A lysine on a loop of the target, with an arginine close by in the sequence, gives this site a positively charged edge next to a patch of nonpolar side chains. The target is an HTH MarR-type domain-containing protein from Actinomycetes, and the binder is a 92-residue helical minibinder. All structures and binding effects here are model predictions, and experiments might show something different.

Target sequence: MPEEISEDLLKDIGGEVLRLGRPTVVAPAGLELDRSAFRLLWILRDEGPSTIGRLVEVLQVEQSTVSRQVKSALEHGLVVFEMQSGSRSKLVRSTDAGEEAFRRDLDRRGEIFRTALETLGADRVRRLAADLNQLNDALEAAHEAAGPS

Starting design: GESLEDLIEQSRDEMAQLSILLGLDPGNREGKRELERLQREFQRIVDAYDRRRNAEAERRAIRRLERLGPRLERLFERVRERLERREERRQR

A model of the two together, with the target as the first chain:
């Protein structure tokens, strides 16, 4: 029969999850973008040019927070407002400078992660990715089963 | 025509964009005051619709937002043009 998840095992896995969440150990020196700018530019790469309202939906934060992040990105030349046909809503779009800064920071972050993963090896990393994927699916299912009150 | 929800979203986006641009140009006090007036008008429109959510109230809200839109757009153009002039002076 399946072995039960002991309290010790639960604490072990929970501790490692918390440890991975610590950005200070894994953040490389010399990043150009702070966390919010990096995430904003990541979303714009994935979504394309976006309205303020769309960014609020994707980031799931208050509009005032999105507005402050966009203002900072505008000040640093990372984004601009772009006109869109058929709507008064303007789109936030990455500039060439923003895309290049994002790419450089993404590459730098990737170098640290690659170095760490190389100590595990490709086969181990594939298994880890599959297990994390299954855990994420199980967590989503558990949340859905708990339902909103 | 555009739905009431679309017009509300467009107006909110444009007011947020104006607030951002005015934050980059703190000397534009007249632009900030005009935005505040337009924001109050927007809120009155939404509040009036919320009090009576019938078809007539919806049509009235749509008409009022359609009139508000060009005012927001004209303010956006003035604020943007002023910012562009500021940037050109800095590059000299």
């Amino acid at each position: 029969m399946p072995e039960e998840i002991s309290e010790d095992l639960l604490k072990d896995i929970g501790g490692e999850v918390l440890r991975l969440g610590r950005p200070t150990v894994v953040a490389p020196a010399g990043l150009e973008l702070d966390r919010s700018a990096f995430r904003l530019l990541w979303i714009l790469r994935d979504e394309g040019p976006s309205t303020i309202g769309r960014l609020v939906e994707v980031l799931q934060v208050e509009q005032s927070t999105v507005s402050r992040q966009v203002k900072s990105a505008l000040e640093h030349g990372l984004v601009v407002f772009e006109m869109q046909s058929g709507s008064r809503s303007k789109l936030v779009r990455s500039t060439d400078a923003g895309e290049e800064a994002f790419r450089r920071d993404l590459d730098r972050r990737g170098e640290i992660f690659r170095t760490a993963l190389e100590t595990l090896g490709a086969d181990r990393v594939r298994r880890l990715a599959a297990d994390l994927n299954q855990l994420n699916d199980a967590l989503e299912a558990a949340h859905e089963a708990a339902g909103p009150s | 025509g555009e739905s009431l929800e679309d017009l509300i979203e467009q107006s909110r986006d444009e007011m947020a964009q104006l607030s951002i641009l005015l934050g980059l140009d703190p000397g534009n006090r007249e632009g900030k005051r005009e935005l505040e007036r337009l924001q109050r008008e927007f809120q009155r429109i939404v509040d009036a619709y919320d009090r009576r959510r019938n078809a007539e109230a919806e049509r009235r809200a749509i008409r009022r937002l359609e009139r508000l839109g060009p005012r927001l757009e004209r303010l956006f153009e003035r604020v943007r043009e002023r910012l562009e002039r500021r940037e050109e002076r800095r590059q000299r």

The starting design meets the target mainly through helix 1. The binder's Q10, S11, D13, E14 and Q17 make polar contacts with the target loop holding R88, S89 and K90. Farther along, the binder's A16, I20, L21 and L24 lie against a surface that includes the target's I52, V70, L74 and F81. From helix 3, the binder's E73 and F76 also reach the target's K90. Each variant is made from, and compared with, the best design so far, called the working design.

## Variant 1: position 14

The swap is E to W at position 14, and predicted binding is much weaker. The binder's E14 rests against the target's R88 and forms salt bridges with both R88 and K90. With tryptophan, the complex has no reliable predicted arrangement. A bulky, uncharged ring is probably a poor substitute for a carboxylate between these positive side chains.

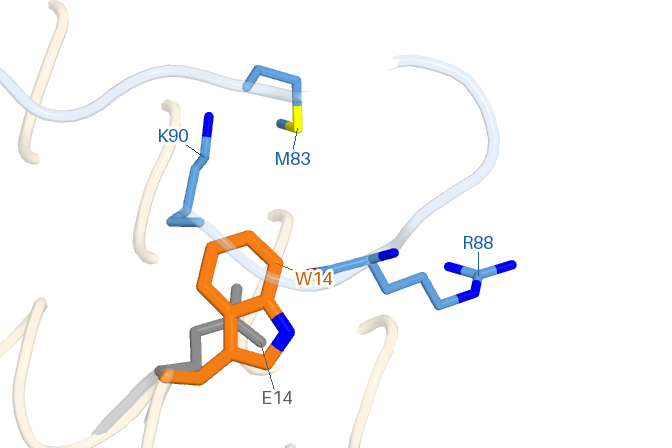
E to W at binder position 14 near the target's M83, R88 and K90, with the old side chain gray, the new one orange and target residues blue. The close-ups each come from a single predicted structure, whose polar contacts are dashed; some don't hold up in repeat predictions, and the text doesn't count them.

## Variant 2: positions 2 and 21

With E to K at position 2 and L to P at position 21, computed binding goes down sharply. The binder's E2, in a loop, only grazes the target's G86, while L21 lies against the target's F81. The variant cannot be placed with confidence. Proline could disrupt helix 1 as well as remove a nonpolar contact, which makes it the likelier cause, but neither swap is tested alone.

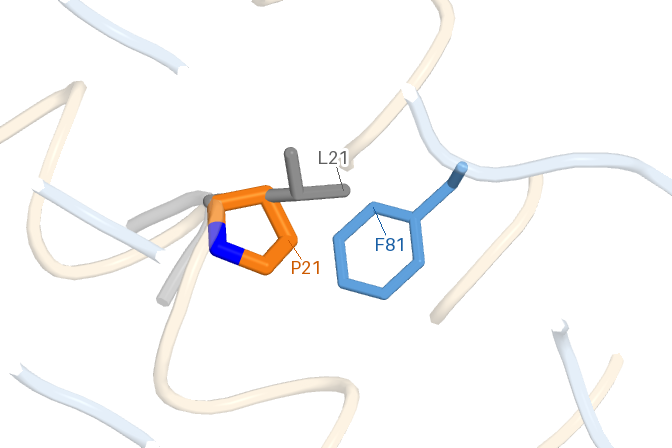
L to P at binder position 21, beside the target's F81.

## Variant 3: position 24

Changing L to T at position 24 gives a poorer predicted binder. Leucine at this point in helix 1 touches the target's K71, L74 and E75, whereas threonine reaches only K71. The shorter, more polar side chain seems unable to cover the nonpolar surface offered by L74 and the carbon chains of its charged neighbours.

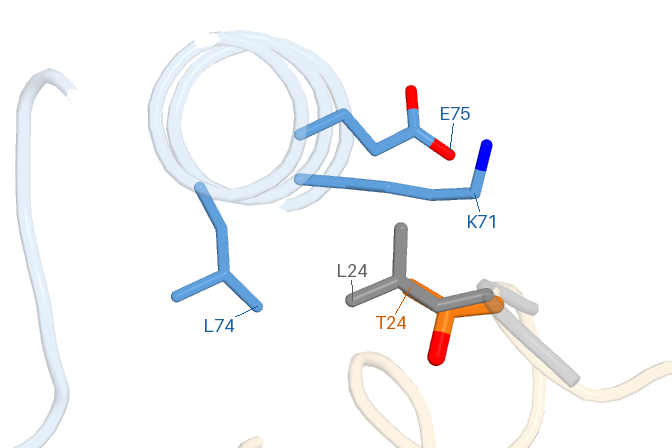
L to T at binder position 24, with the target's K71, L74 and E75.

## Variant 4: positions 13 and 14

This variant combines D to S at position 13 with E to Q at position 14, and it comes out far behind in the prediction. The binder's D13 hydrogen bonds to the target's S89 and to the backbone of G53, and E14 pairs with the target's R88 and K90. After the swaps, no dependable binding arrangement emerges. Serine shortens one side chain and both lose their charge, which plausibly loosens the hold on the target loop, though the two effects cannot be separated.

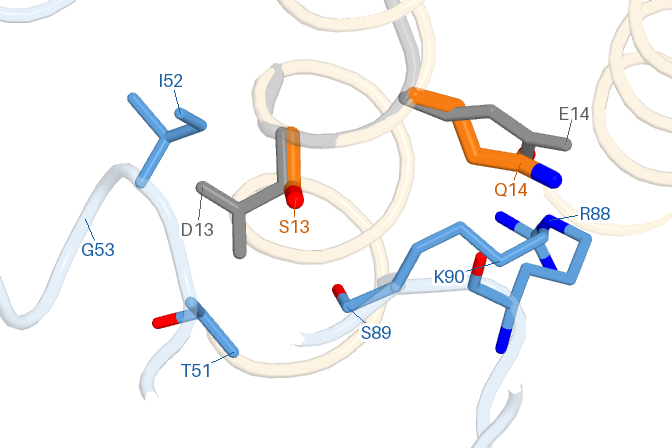
D to S at binder position 13 and E to Q at position 14, laid onto the earlier design's pose near the target's G53, R88, S89 and K90.

## Variant 5: position 23

G to D at position 23 is predicted to be neutral. The glycine in helix 1 hardly meets the target's K71, and aspartate settles against it without forming a salt bridge. The added contact may be too peripheral to matter, and the working design keeps G23.

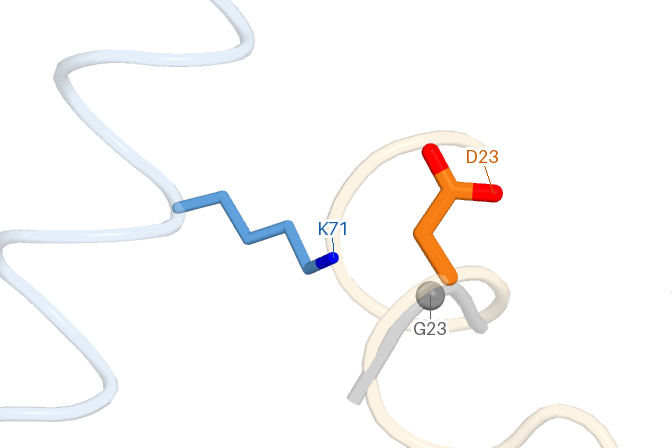
G to D at binder position 23, next to the target's K71.

## Variant 6: position 7

After L to V at position 7, computed binding is about the same. The binder's L7 just brushes the target's R88, and valine makes no lasting contact. The salt bridge from the binder's E14 to the target's K90 also drops out, which suggests that this particular pairing can be spared while E14 still engages R88. The swap is not kept.

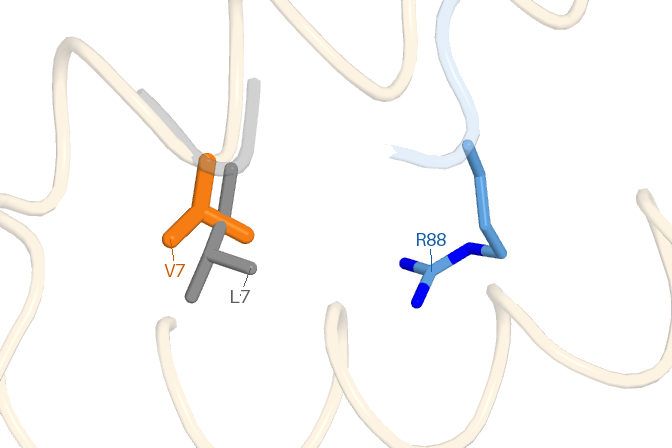
L to V at binder position 7, near the target's R88.

## Variant 7: position 14

E to T at position 14 is predicted to be strongly deleterious. Where glutamate bridges to the target's R88 and K90, threonine leaves the binder without a convincing placement. Since a small residue fares as badly as a large one, bulk alone is an unlikely explanation. Every replacement tried here removes the negative charge, so a carboxylate within reach of R88 is probably what counts.

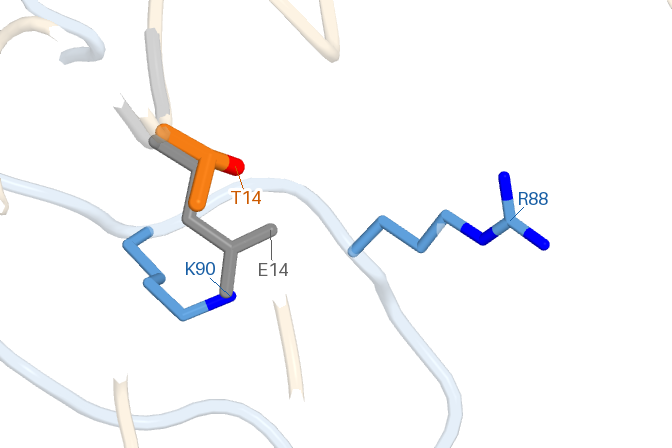
E to T at binder position 14, with the target's R88 and K90.

## Variant 8: position 10

With Q to E at position 10, predicted binding is stronger. The binder's Q10 hydrogen bonds to the backbone of the target's R88. Glutamate instead forms a salt bridge with the R88 side chain and nestles against the target's S87, hydrogen bonding to it. The two residues are nearly the same shape, so the gain probably comes from putting a charge beside the positive loop. Although the binder's A16 loses touch with the target's I52, this variant becomes the working design.

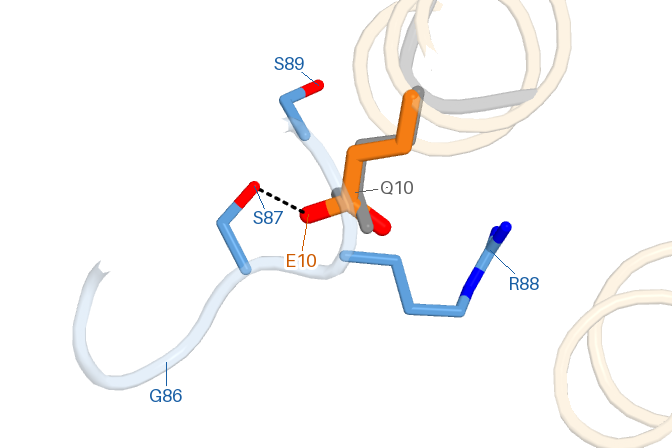
Q to E at binder position 10, alongside the target's G86, S87, R88 and S89.

## Variant 9: position 17

The variant with Q to N at position 17 comes out behind in the prediction. Both residues lie against the target's F81 and K90, but only glutamine hydrogen bonds to the K90 backbone. Elsewhere, the binder's E10 gains contacts with the target's R88 and A16 regains the target's I52, while D13 sits less snugly on the target's S89. Asparagine is one carbon shorter, and the lost reach appears to outweigh the gains.

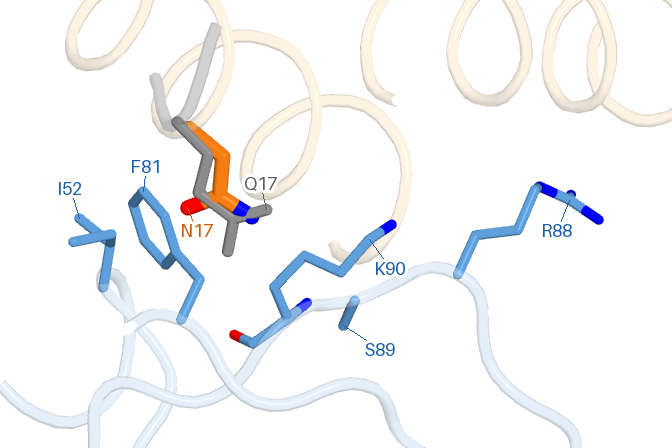
Q to N at binder position 17, with the target's I52, F81 and K90.

## Variant 10: position 90

R to A at position 90 leaves predicted binding essentially unchanged. This residue is near the end of the binder's helix 3, and neither arginine nor alanine makes a persistent contact with the target. Its distance from the interface likely explains the result, and the arginine stays.

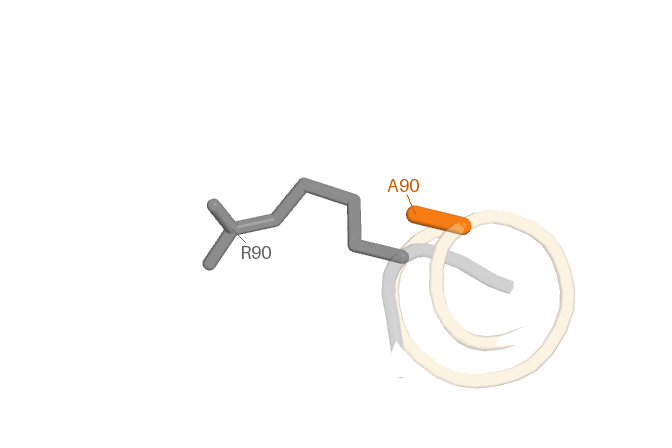
R to A at binder position 90, with no target residue close enough to be drawn.

## Variant 11: position 11

Swapping S to Y at position 11 makes a far poorer predicted binder. The binder's S11 hydrogen bonds to the target's R88, and with tyrosine the binding arrangement becomes uncertain. Tyrosine also has a hydroxyl, but carries it at the far end of a large ring. That ring may crowd R88 where the binder's E10 and E14 also meet it.

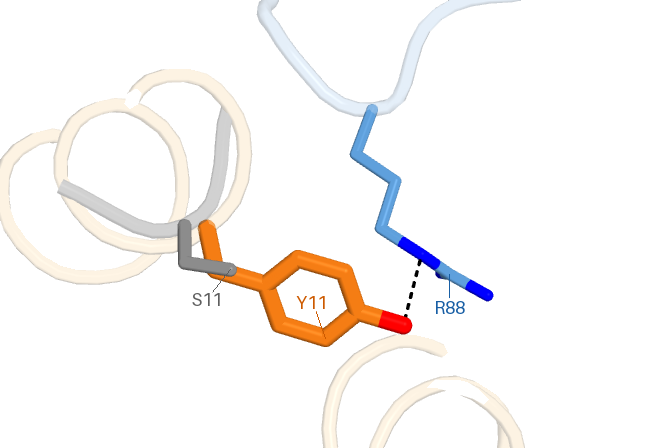
S to Y at binder position 11, beside the target's R88.

## Variant 12: positions 17 and 87

The swaps are Q to E at position 17 and E to R at position 87, and computed binding goes up substantially. The binder's E17 keeps glutamine's contacts with the target's F81 and K90, including the backbone hydrogen bond, and adds a salt bridge to K90. In helix 3, the binder's E87 has no steady partner, while R87 lightly touches the target's L74 and E75. The binder's E10 also settles against the target's R88, and A16 returns to the target's I52.

The new salt bridge is an appealing explanation, but a positive charge near the target's E75 could help too, and neither swap is tested alone. Both enter the working design.

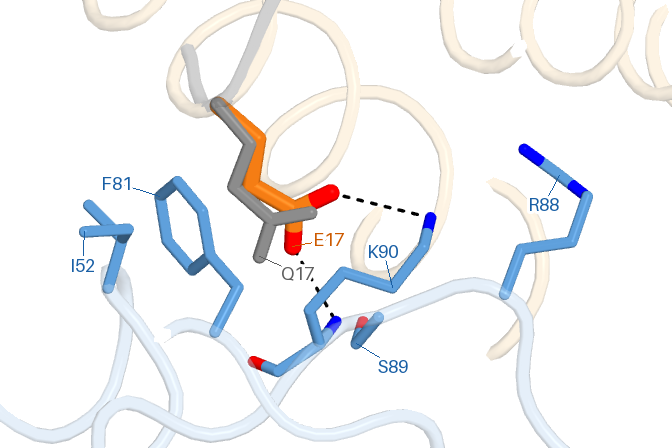
Q to E at binder position 17, with the target's I52, F81 and K90.

## Variant 13: positions 20 and 76

Together, I to T at position 20 and F to M at position 76 are predicted to be highly deleterious. The binder's I20 sits among the target's I52, S67, V70, K71 and F81, and F76 leans on the target's K90. The variant has no trustworthy placement. Putting a smaller, polar residue into that largely nonpolar hollow is probably costly, though losing the aromatic ring at position 76 may also contribute.

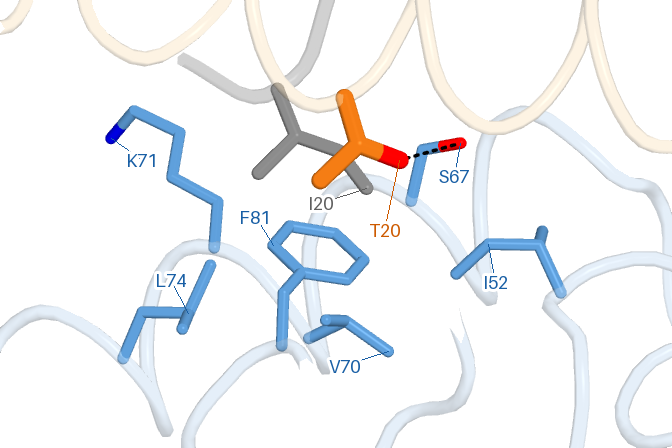
I to T at binder position 20, among the target's I52, S67, V70, K71 and F81.

## Variant 14: positions 17 and 76

With E to Y at position 17 and F to Y at position 76, predicted binding is much weaker. The binder's Y17 still lies against the target's F81 and K90, but lacks both the salt bridge and the backbone hydrogen bond. Y76 touches K90 as phenylalanine does. The binder's E10 also fits less closely against the target's R88, and L24 slips off the target's L74. The lost polar bonds point toward position 17, although the extra hydroxyl at position 76 cannot be ruled out.

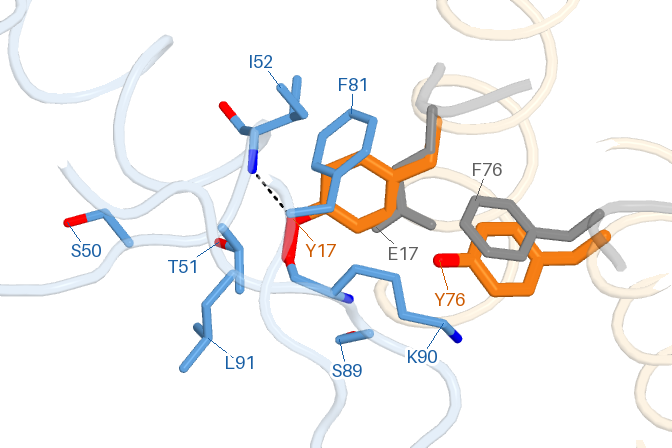
E to Y at binder position 17 and F to Y at position 76, near the target's I52, F81 and K90.

## Variant 15: position 17

E to D at position 17 sends computed binding down steeply. Aspartate keeps the contacts with the target's F81 and K90 and the backbone hydrogen bond, but loses the salt bridge to K90. The charge is unchanged, so the shorter side chain probably cannot bring it to the lysine's tip. As with asparagine, trimming a carbon here costs a polar bond to K90.

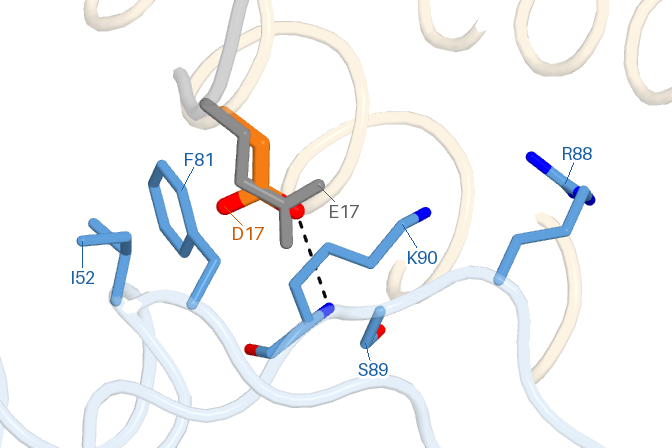
E to D at binder position 17, with the target's I52, F81 and K90.

## The final design

The best design overall is variant 12, which carries Q to E at position 10, Q to E at position 17 and E to R at position 87. It is a far better predicted binder than the starting design, and its interface is modelled with confidence.

Final design: GESLEDLIEESRDEMAELSILLGLDPGNREGKRELERLQREFQRIVDAYDRRRNAEAERRAIRRLERLGPRLERLFERVRERLERRRERRQR

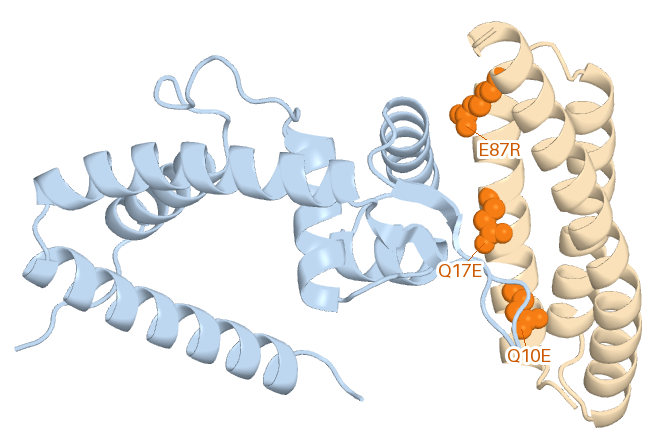
The whole final complex, with the target pale blue, the binder pale orange and the side chains that differ from the start as orange spheres.

## What this target wants

The predictions favor a row of acidic side chains on helix 1, facing the target's R88 and K90. Glutamate at binder position 10 pairs with R88, glutamate at 14 with both, and glutamate at 17 with K90, where length appears to matter along with charge. A small hydrogen-bonding serine suits position 11. The binder's D13, E73 and F76 complete the contacts around this loop, though none is tested alone.

Beside this charged cluster, the predictions favor keeping nonpolar side chains at binder positions 20, 21 and 24, against the target's I52, V70, F81 and L74. The evidence is most direct for L24. The swaps tried at binder positions 7, 23 and 90 make little difference, and the separate value of the binder's R87 is unknown. The binder's E9 remains close to the like-charged E57 of the target, a possible repulsion that is untested.

The predictions argue against removing the charge at position 14, shortening the side chain at 17, placing a bulky ring at 11 and putting threonine at 24. With less certainty, since they come paired with other swaps, they also disfavor tyrosine at 17, a polar residue at 20 and proline within helix 1.